The binder covers a mostly greasy ridge on the target, where neighboring strands present aliphatic side chains and a proline, with an aromatic ring close by and charged residues around the rim. The target is an NTR domain-containing protein from the nematode *Panagrolaimus*, and the binder is a 66-residue minibinder. Every structure here, and every verdict on binding, was computed rather than measured in an experiment.

Target sequence: MSDDQDRDIRIYCTADWIAEVKIIQVLPIDMLYEHEINYTKVYKMPSQFNETFPTTIYSHQQSSACGLKIPENTEDLLVGFINDNTGFSGPPGTMSIDACTYFYQEFKQKLKNGLFVNCTNYDKEQ

Starting binder sequence: MTYVEKVQNMNDKEFEKLFKGFLKENGLKTTKKKALKRAKRAKKAKPGSFFYKLVIQLADFLKKLQ

Predicted starting complex, target first:
Amino acid sequence: MSDDQDRDIRIYCTADWIAEVKIIQVLPIDMLYEHEINYTKVYKMPSQFNETFPTTIYSHQQSSACGLKIPENTEDLLVGFINDNTGFSGPPGTMSIDACTYFYQEFKQKLKNGLFVNCTNYDKEQ
Amino acid sequence: MTYVEKVQNMNDKEFEKLFKGFLKENGLKTTKKKALKRAKRAKKAKPGSFFYKLVIQLADFLKKLQ
């Protein structure tokens, strides 16, 4: 198994969600950006959302907090997490992204070409 | 009347103007109907909630305009 496969497995299985989205509107709220989105394709989504996917994603404004602002009308494949009960990166249970998570361009193409990973036995502890 | 109360009591036309100005002040040049609708809902948010933070920000912006 190549090092590229191990990396793909790690990215896919540690992500809480993976989707292609279009950014509709960006709104600053406190120390965060709230991005309103439209989905173009969902690759991975937590089952608790069932058929009603969130319409927003959060990020920090400051780069020191792994912040980023995704410009309006950007269409891109994003990989992210679900906010915990601390609310540090957004309201609990909502979707967030950060700029510090490694993400390489070839991974996007692999997903578009049908990459799927069964994460049942994946150990997220590193 | 506090600035927060002024924001919460604005009619739709006044609020839209304030919100558009707030976005422009923050370097955000586009206001979509959906974002405006969500901001109007946030106007009704209870103190201490996450979305009440937007009301406070709009109130601070309104105060700065005077």
């Amino acid at each position: 198994m190549s090092d590229d496969q191990d990396r793909d497995i790690r990215i896919y299985c540690t992500a809480d969600w993976i989707a292609e989205v279009k950014i509709i509107q960006v709104l600053p709220i406190d120390m965060l950006y709230e991005h309103e989105i439209n989905y173009t394709k969902v690759y991975k989504m937590p089952s608790q959302f069932n058929e009603t996917f969130p319409t927003t994603i959060y990020s920090h404004q400051q780069s020191s907090a792994c912040g980023l602002k995704i410009p309006e009308n950007t269409e891109d494949l994003l990989v992210g997490f679900i906010n915990d009960n601390t609310g540090f990166s957004g309201p609990p249970g909502t979707m967030s992204i950060d700029a510090c998570t490694y993400f390489y361009q070839e991974f996007k193409q692999k997903l578009k070409n049908g990459l799927f990973v069964n994460c049942t036995n994946y150990d997220k502890e590193q | 009347m506090t600035y927060v109360e002024k924001v919460q009591n604005m009619n739709d036309k006044e609020f839209e103007k304030l919100f558009k100005g707030f976005l422009k002040e923050n370097g955000l040049k586009t206001t979509k109907k959906k974002a405006l609708k969500r901001a109007k809902r946030a106007k009704k948010a209870k103190p201490g909630s996450f979305f009440y933070k937007l009301v406070i920000q709009l109130a601070d912006f309104l105060k700065k305009l005077q």

On the target, the strands supply Ile24, Gln25, Val26, Leu27, Pro28, Ile29, Leu32, Glu34 and Tyr58, while loops add Asp30, Lys69, Glu72 and Pro91. The starting binder met this surface with three helices and a loop. From helix 2, Phe19 lay against target Leu27, and Phe22 and Asn26 against Pro28. Leu28, in the following loop, touched Val26 and Pro28, and the backbones of Thr30 and Lys32 hydrogen-bonded to Gln25. Helix 3 was the charged side, with Lys34 and Arg38 forming salt bridges to target glutamates. In helix 4, Phe50 sat among Ile29, Leu32, Tyr58 and Pro91, Phe51 met Ile29, Lys53 paired with Asp30, Leu54 touched Leu27, and Gln57 hydrogen-bonded to the backbone of Asp30.

In each round, one or two swaps were made in the reference, the best-ranked design so far. A swap was carried forward only if the new design ranked better.

## Round 1: Leu36 to Lys

Leu36 to Lys, in helix 3, gave a design expected to be a much stronger binder than the starting one, and it became the reference. Neither side chain had a lasting contact with the target, so the change showed up elsewhere. Binder Leu23 now met target Leu27, the Thr30 side chain hydrogen-bonded to Gln25, and Lys34 traded its salt bridge with Glu36 for a hydrogen bond to the backbone of Ile24. Contacts from Lys32 to Ile24 and from Ala35 to Gln25 were lost. Why a residue away from the target had so large an effect is not clear from the contacts.

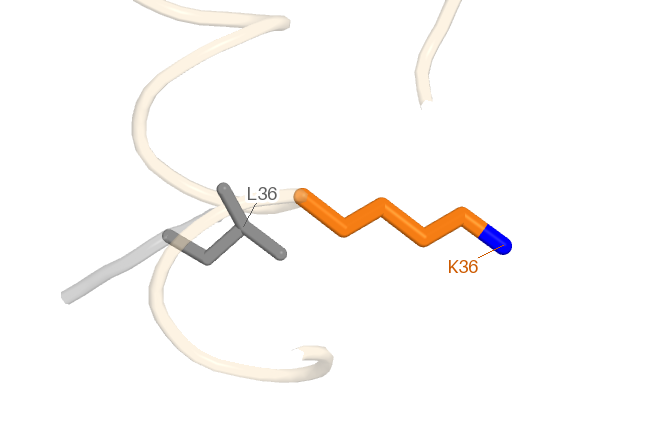
Leu36 to Lys, with the old side chain in gray and the new one in orange; target residues are blue in these close-ups, but none lies near enough to be drawn here. Each close-up shows one of several predicted models, with close polar atoms joined by dashes; the text follows the consensus of the predictions, so the two can differ.

## Round 2: Asp12 to Glu

Asp12 to Glu, in helix 2, left the ranking essentially unchanged, so the reference stayed. Neither residue had a steady contact with the target. Both side chains are acidic and differ only slightly in length, which probably explains why so little happened.

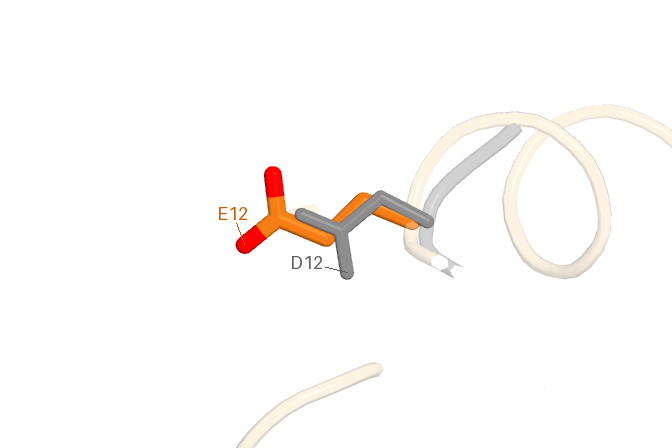
Asp12 to Glu, with no target residue close enough to be drawn.

## Round 3: Asn26 to Arg

With Asn26 swapped to Arg, near the end of helix 2, the modelled interface deteriorated sharply, and the reference was kept. Arg26 still lay against target Pro28, as Asn26 had. The losses were at its neighbors: Leu23 came away from Leu27, and Gln57 gave up its hydrogen bond to the backbone of Pro28. A likely reason is size, since arginine is much bulkier than asparagine and may have crowded this spot.

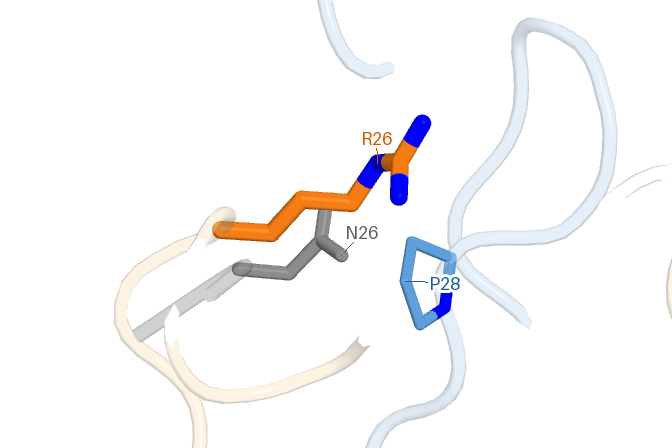
Asn26 to Arg beside target Pro28.

## Round 4: Phe22 to Ile

Phe22 to Ile, also in helix 2, ranked worse, and the reference stood. Phe22 had rested on target Pro28; Ile22 had no steady contact there, and Leu23 again lost Leu27. Both residues are hydrophobic, so the difference probably lies in the broad aromatic ring, which can cover the proline in a way the smaller isoleucine did not.

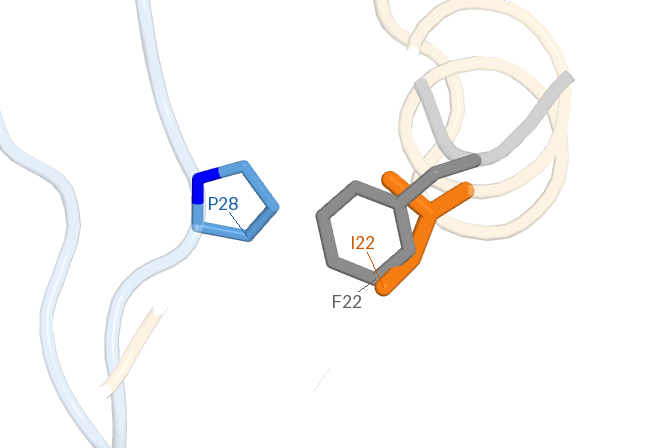
Phe22 to Ile beside target Pro28.

## Round 5: Phe19 to Met with Leu28 to Glu

Phe19 to Met and Leu28 to Glu were made together, and the pair was expected to be a weaker binder than the reference, which was retained. Met19 made only marginal contact with target Leu27, where Phe19 had packed well. Glu28 gained a salt bridge with Lys69 and still touched Val26, but lost Pro28. Phe51 and Leu54 picked up contacts with Leu27, while Leu23 lost its own. The Thr30 hydrogen bond to Gln25 and the Arg38 salt bridge with Glu36 also went. The round cannot say which swap did the harm.

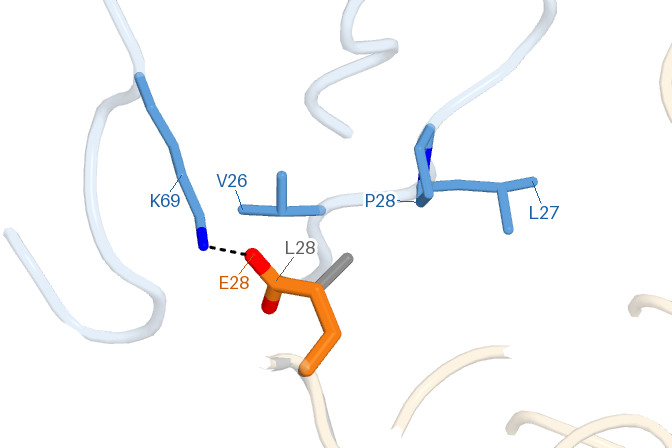
Leu28 to Glu near target Val26, Leu27, Pro28 and Lys69.

## Round 6: Gln57 to His

Gln57 to His, in helix 4, was computed to be strongly unfavorable, so the reference did not change. Gln57 had reached the backbone of both Pro28 and Asp30 with hydrogen bonds. His57 kept the one to Asp30 and touched Ile29, but lost the one to Pro28. Both side chains are polar, yet the histidine ring is shaped quite differently from glutamine's flexible amide, and it probably could not serve both partners.

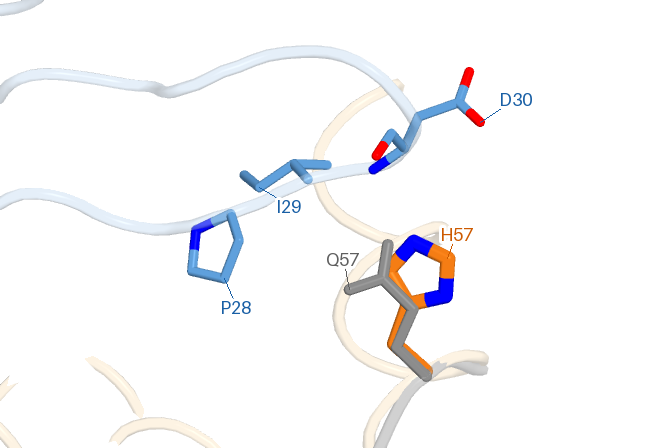
Gln57 to His near target Pro28, Ile29 and Asp30.

## Round 7: Gly21 to Ala with Thr30 to Val

Gly21 to Ala and Thr30 to Val, tried as a pair, ranked worse than the reference, which was kept. Position 21 had no steady contact with the target before or after. At position 30, in the loop, threonine's hydrogen bond to target Gln25 disappeared, and Val30 only grazed that residue. Valine has no hydroxyl, so it could not replace the bond. That may account for the result, though the alanine was never tested apart from it.

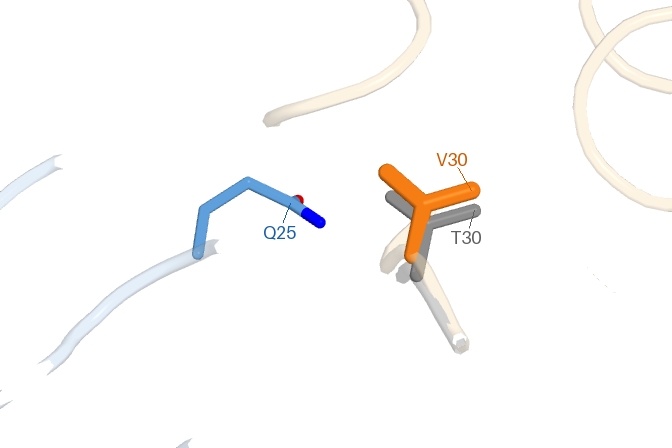
Thr30 to Val beside target Gln25.

## Round 8: Gly27 to Lys with Lys53 to Thr

Gly27 to Lys, in the loop, and Lys53 to Thr, in helix 4, together made the modelled interface worse, leaving the reference in place. Position 27 had only a faint contact with target Lys69 in either form. Lys53 had held a salt bridge with Asp30; Thr53 still touched Asp30, and Ile29 too, but carries no charge to pair with the acid. Two lysines facing each other at position 27 would not be expected to help either, so the blame cannot be divided.

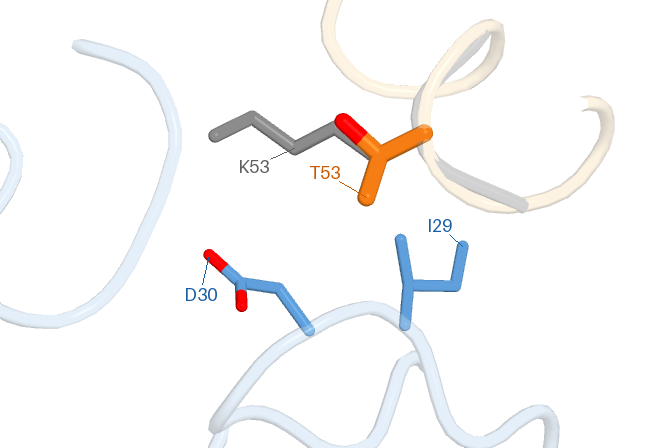
Lys53 to Thr near target Ile29 and Asp30.

## Round 9: Phe19 to Leu with Lys37 to Ala

Phe19 to Leu and Lys37 to Ala, made together, ranked better, and the new design became the reference. On paper both swaps gave something up: Leu19 had no steady contact where Phe19 had met target Leu27, and Ala37 could not keep the salt bridge of Lys37 with Glu36. In compensation, Phe51 now packed against Leu27, and the backbone of Lys29 hydrogen-bonded to Gln25. Arg38 touched Gln25 but no longer hydrogen-bonded to it. The new contact from Phe51 may have made up for the one lost at position 19, but the two swaps' contributions cannot be separated.

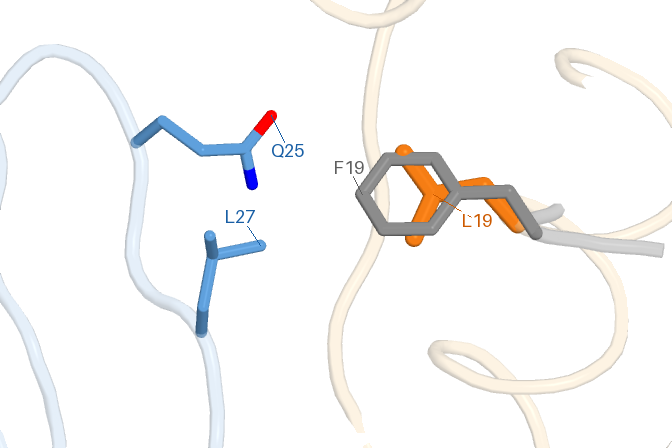
Phe19 to Leu near target Gln25 and Leu27.

## Round 10: Lys29 to Arg with Gln57 to Asp

Lys29 to Arg, in the loop, and Gln57 to Asp, in helix 4, formed a pair expected to be a much weaker binder, and the reference held. Arg29 lost the backbone hydrogen bond to target Gln25. Asp57 kept its bond to the backbone of Asp30 but not the one to Pro28, the same loss seen with histidine. Asp57 also put a negative charge near the acidic Asp30, which was probably unhelpful. Contacts from Leu28 to Lys69, Lys34 to Ile24 and Arg38 to Gln25 vanished as well.

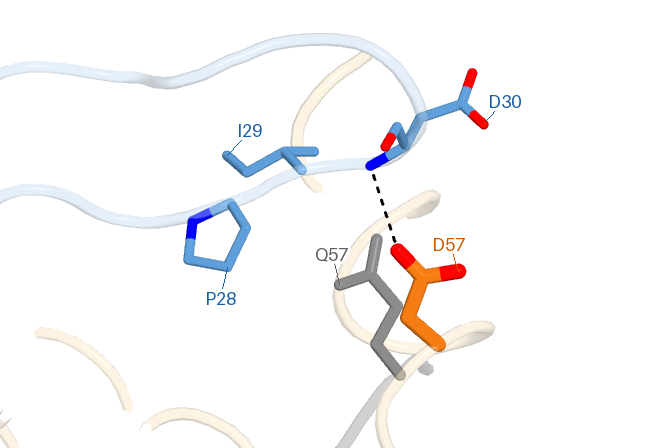
Gln57 to Asp near target Pro28, Ile29 and Asp30.

## Round 11: Leu28 to Glu

Leu28 to Glu, this time without a change at position 19, ranked far worse, and the reference was unchanged. Glu28 again formed a salt bridge with target Lys69 and again lost Pro28. Arg38 gained a hydrogen bond to Gln25, while Lys34 lost its packing on Ile24. The new salt bridge evidently did not compensate, perhaps because a charged side chain is a poor replacement for leucine against proline.

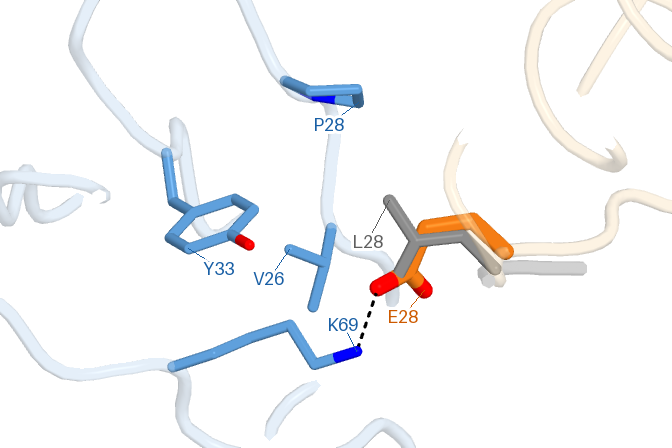
Leu28 to Glu near target Val26, Pro28, Tyr33 and Lys69.

## Round 12: Phe50 to Ser

Phe50 to Ser, in helix 4, was computed to be highly unfavorable, and the reference remained. Phe50 had touched Ile29, Leu32, Tyr58 and Pro91 on the target. Ser50 was not placed reliably by the model, so its contacts cannot be read. Still, serine is small and polar, and would not be expected to fill the space of an aromatic ring in a hydrophobic setting.

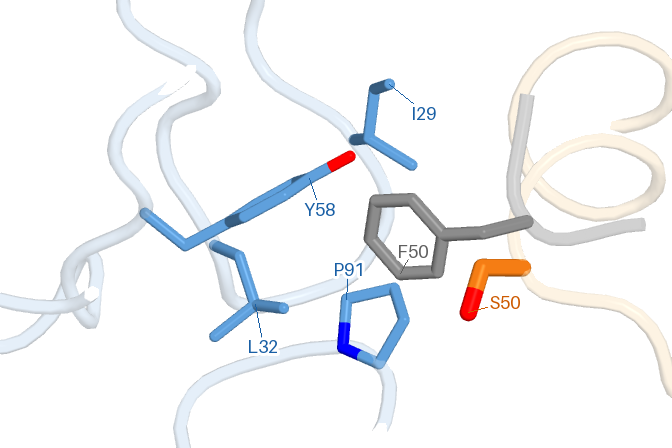
Phe50 to Ser near target Ile29, Leu32, Tyr58 and Pro91.

## Round 13: Leu28 to Gln

For Leu28 to Gln, the modelled interface again deteriorated greatly, and the reference was kept. Gln28 hydrogen-bonded to the backbone of target Val26 and still touched Lys69, but the contact with Pro28 was gone, as it had been with glutamate. Arg38 gained a hydrogen bond to Gln25, and Lys29 lost its backbone bond to the same residue. Since the neutral glutamine fared as badly as the charged glutamate, the shared problem is probably the loss of a hydrophobic side chain.

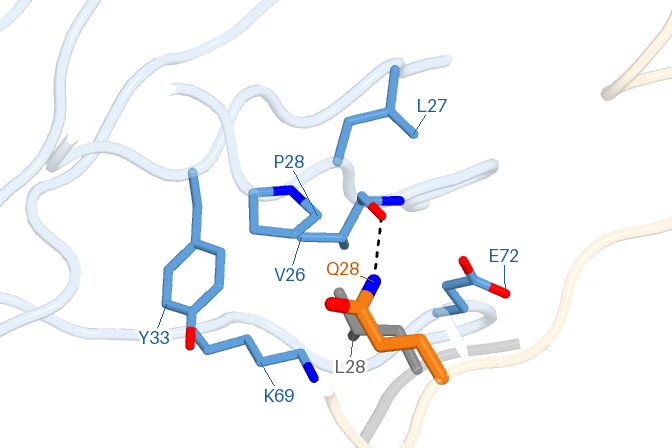
Leu28 to Gln near target Val26, Pro28 and Lys69.

## Round 14: Lys29 to Tyr

Lys29 to Tyr, in the loop, was expected to bind much more weakly, so the reference stayed. Lys29 had offered a backbone hydrogen bond to target Gln25; Tyr29 had no steady contact, and the whole binder shifted in the model. The bulky aromatic ring may not have fitted here, but with the pose moved, the contacts give no firm explanation.

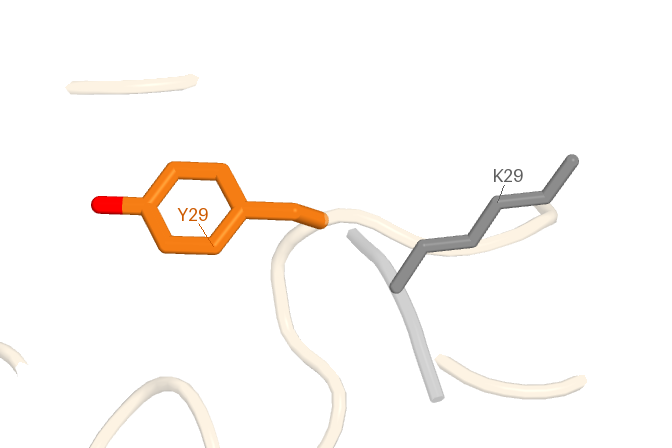
Lys29 to Tyr, with the old binder laid onto the new pose and no target residue close enough to be drawn.

## Round 15: Arg38 to Asn

Arg38 to Asn, in helix 3, ranked better and replaced the reference. Arg38 had packed on target Gln25 and Glu36 and formed a salt bridge with Glu36. Asn38 gave up the salt bridge and hydrogen-bonded to Gln25 instead. Hydrogen bonds to Gln25 from Lys29 and Thr30 were lost, as was the contact between Phe51 and Leu27. A short polar side chain seems to suit the polar Gln25, but the contact list as a whole shrank and does not fully explain the gain.

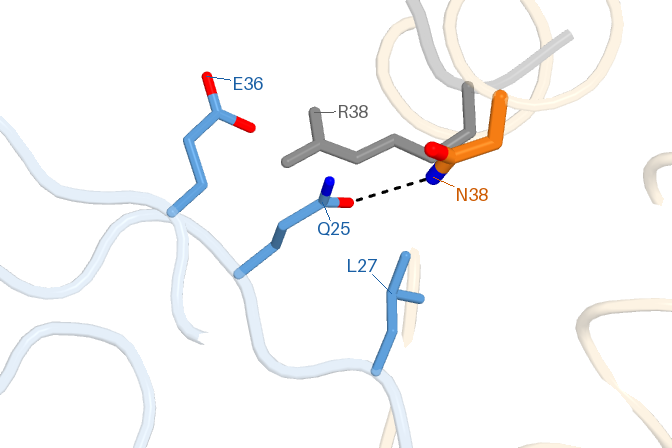
Arg38 to Asn near target Gln25, Leu27 and Glu36.

## Round 16: Lys53 to Trp

Lys53 to Trp, in helix 4, ranked far below the reference, which was retained. Lys53 had packed on target Asp30 and formed a salt bridge with it. The model gave no trustworthy position for Trp53, so its new contacts are unknown. What is certain is that tryptophan has no positive charge to offer the acid, a lack it shares with threonine.

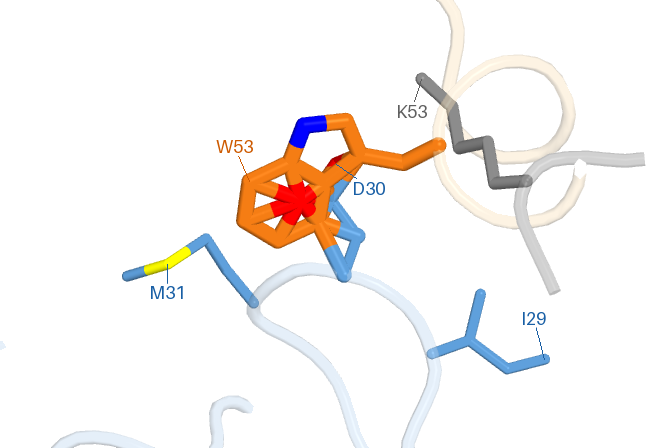
Lys53 to Trp near target Ile29, Asp30 and Met31.

## Round 17: Ala39 to Leu

Ala39 to Leu, in helix 3, made next to no difference, and the reference was not replaced. Neither side chain had a steady contact with the target, which fits the flat result.

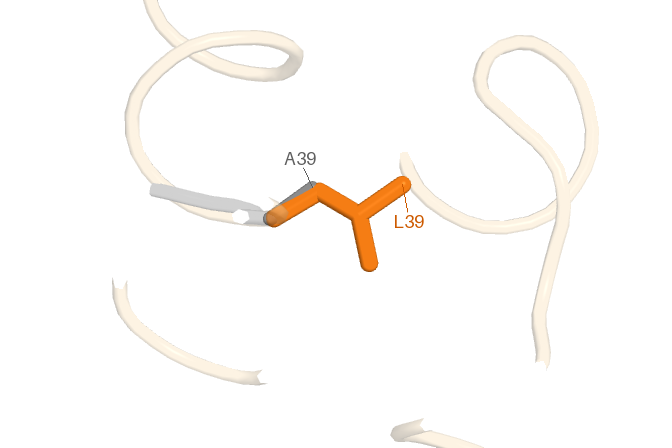
Ala39 to Leu, with no target residue close enough to be drawn.

## The final design

The best design overall was the one from round 15. It carries Leu36 to Lys, Phe19 to Leu, Lys37 to Ala and Arg38 to Asn, and is expected to be a much stronger binder than the starting design.

Final binder sequence: MTYVEKVQNMNDKEFEKLLKGFLKENGLKTTKKKAKANAKRAKKAKPGSFFYKLVIQLADFLKKLQ

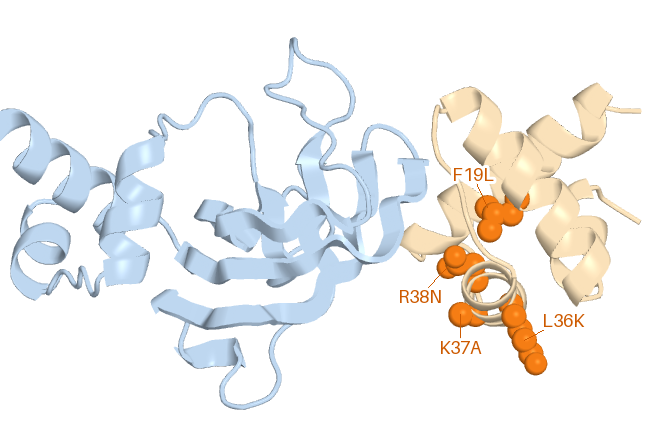
The whole final complex, with the target in pale blue, the binder in pale orange, and the side chains that differ from the start as orange spheres.

## What this target wants from a binder

The predictions favor a hydrophobic core with well-chosen polar contacts around it. Phe50 is the clearest anchor, set among target Ile29, Leu32, Tyr58 and Pro91, and a small polar residue there was heavily penalized. Target Pro28 wants an aromatic ring at position 22, where isoleucine fell short, and a hydrophobic side chain at 28, where both glutamate and glutamine failed despite new polar contacts. Position 26 also meets Pro28, and the modest asparagine was preferred to a bulky arginine.

Polar positions need particular partners. Lysine at 53 suits target Asp30; both uncharged replacements ranked worse, though threonine was tested only alongside another swap. Glutamine at 57 reaches the backbone of Pro28 and Asp30, and both histidine and aspartate lost the Pro28 bond, the latter in a paired test. At 38, a short asparagine facing Gln25 was favored over arginine.

Not every contact deserves protecting. Salt bridges to Glu36 were lost in all three improving rounds, and the final design also lacks the Thr30 and Lys29 bonds to Gln25. Changes at 29 and 30 still ranked worse, so those positions call for caution, even if the bonds alone do not explain why. Leucine at 19 was accepted only together with alanine at 37, so neither can be credited alone. Finally, positions without target contacts can be neutral, like 12 and 39, or matter greatly, like 36, so they are worth testing too.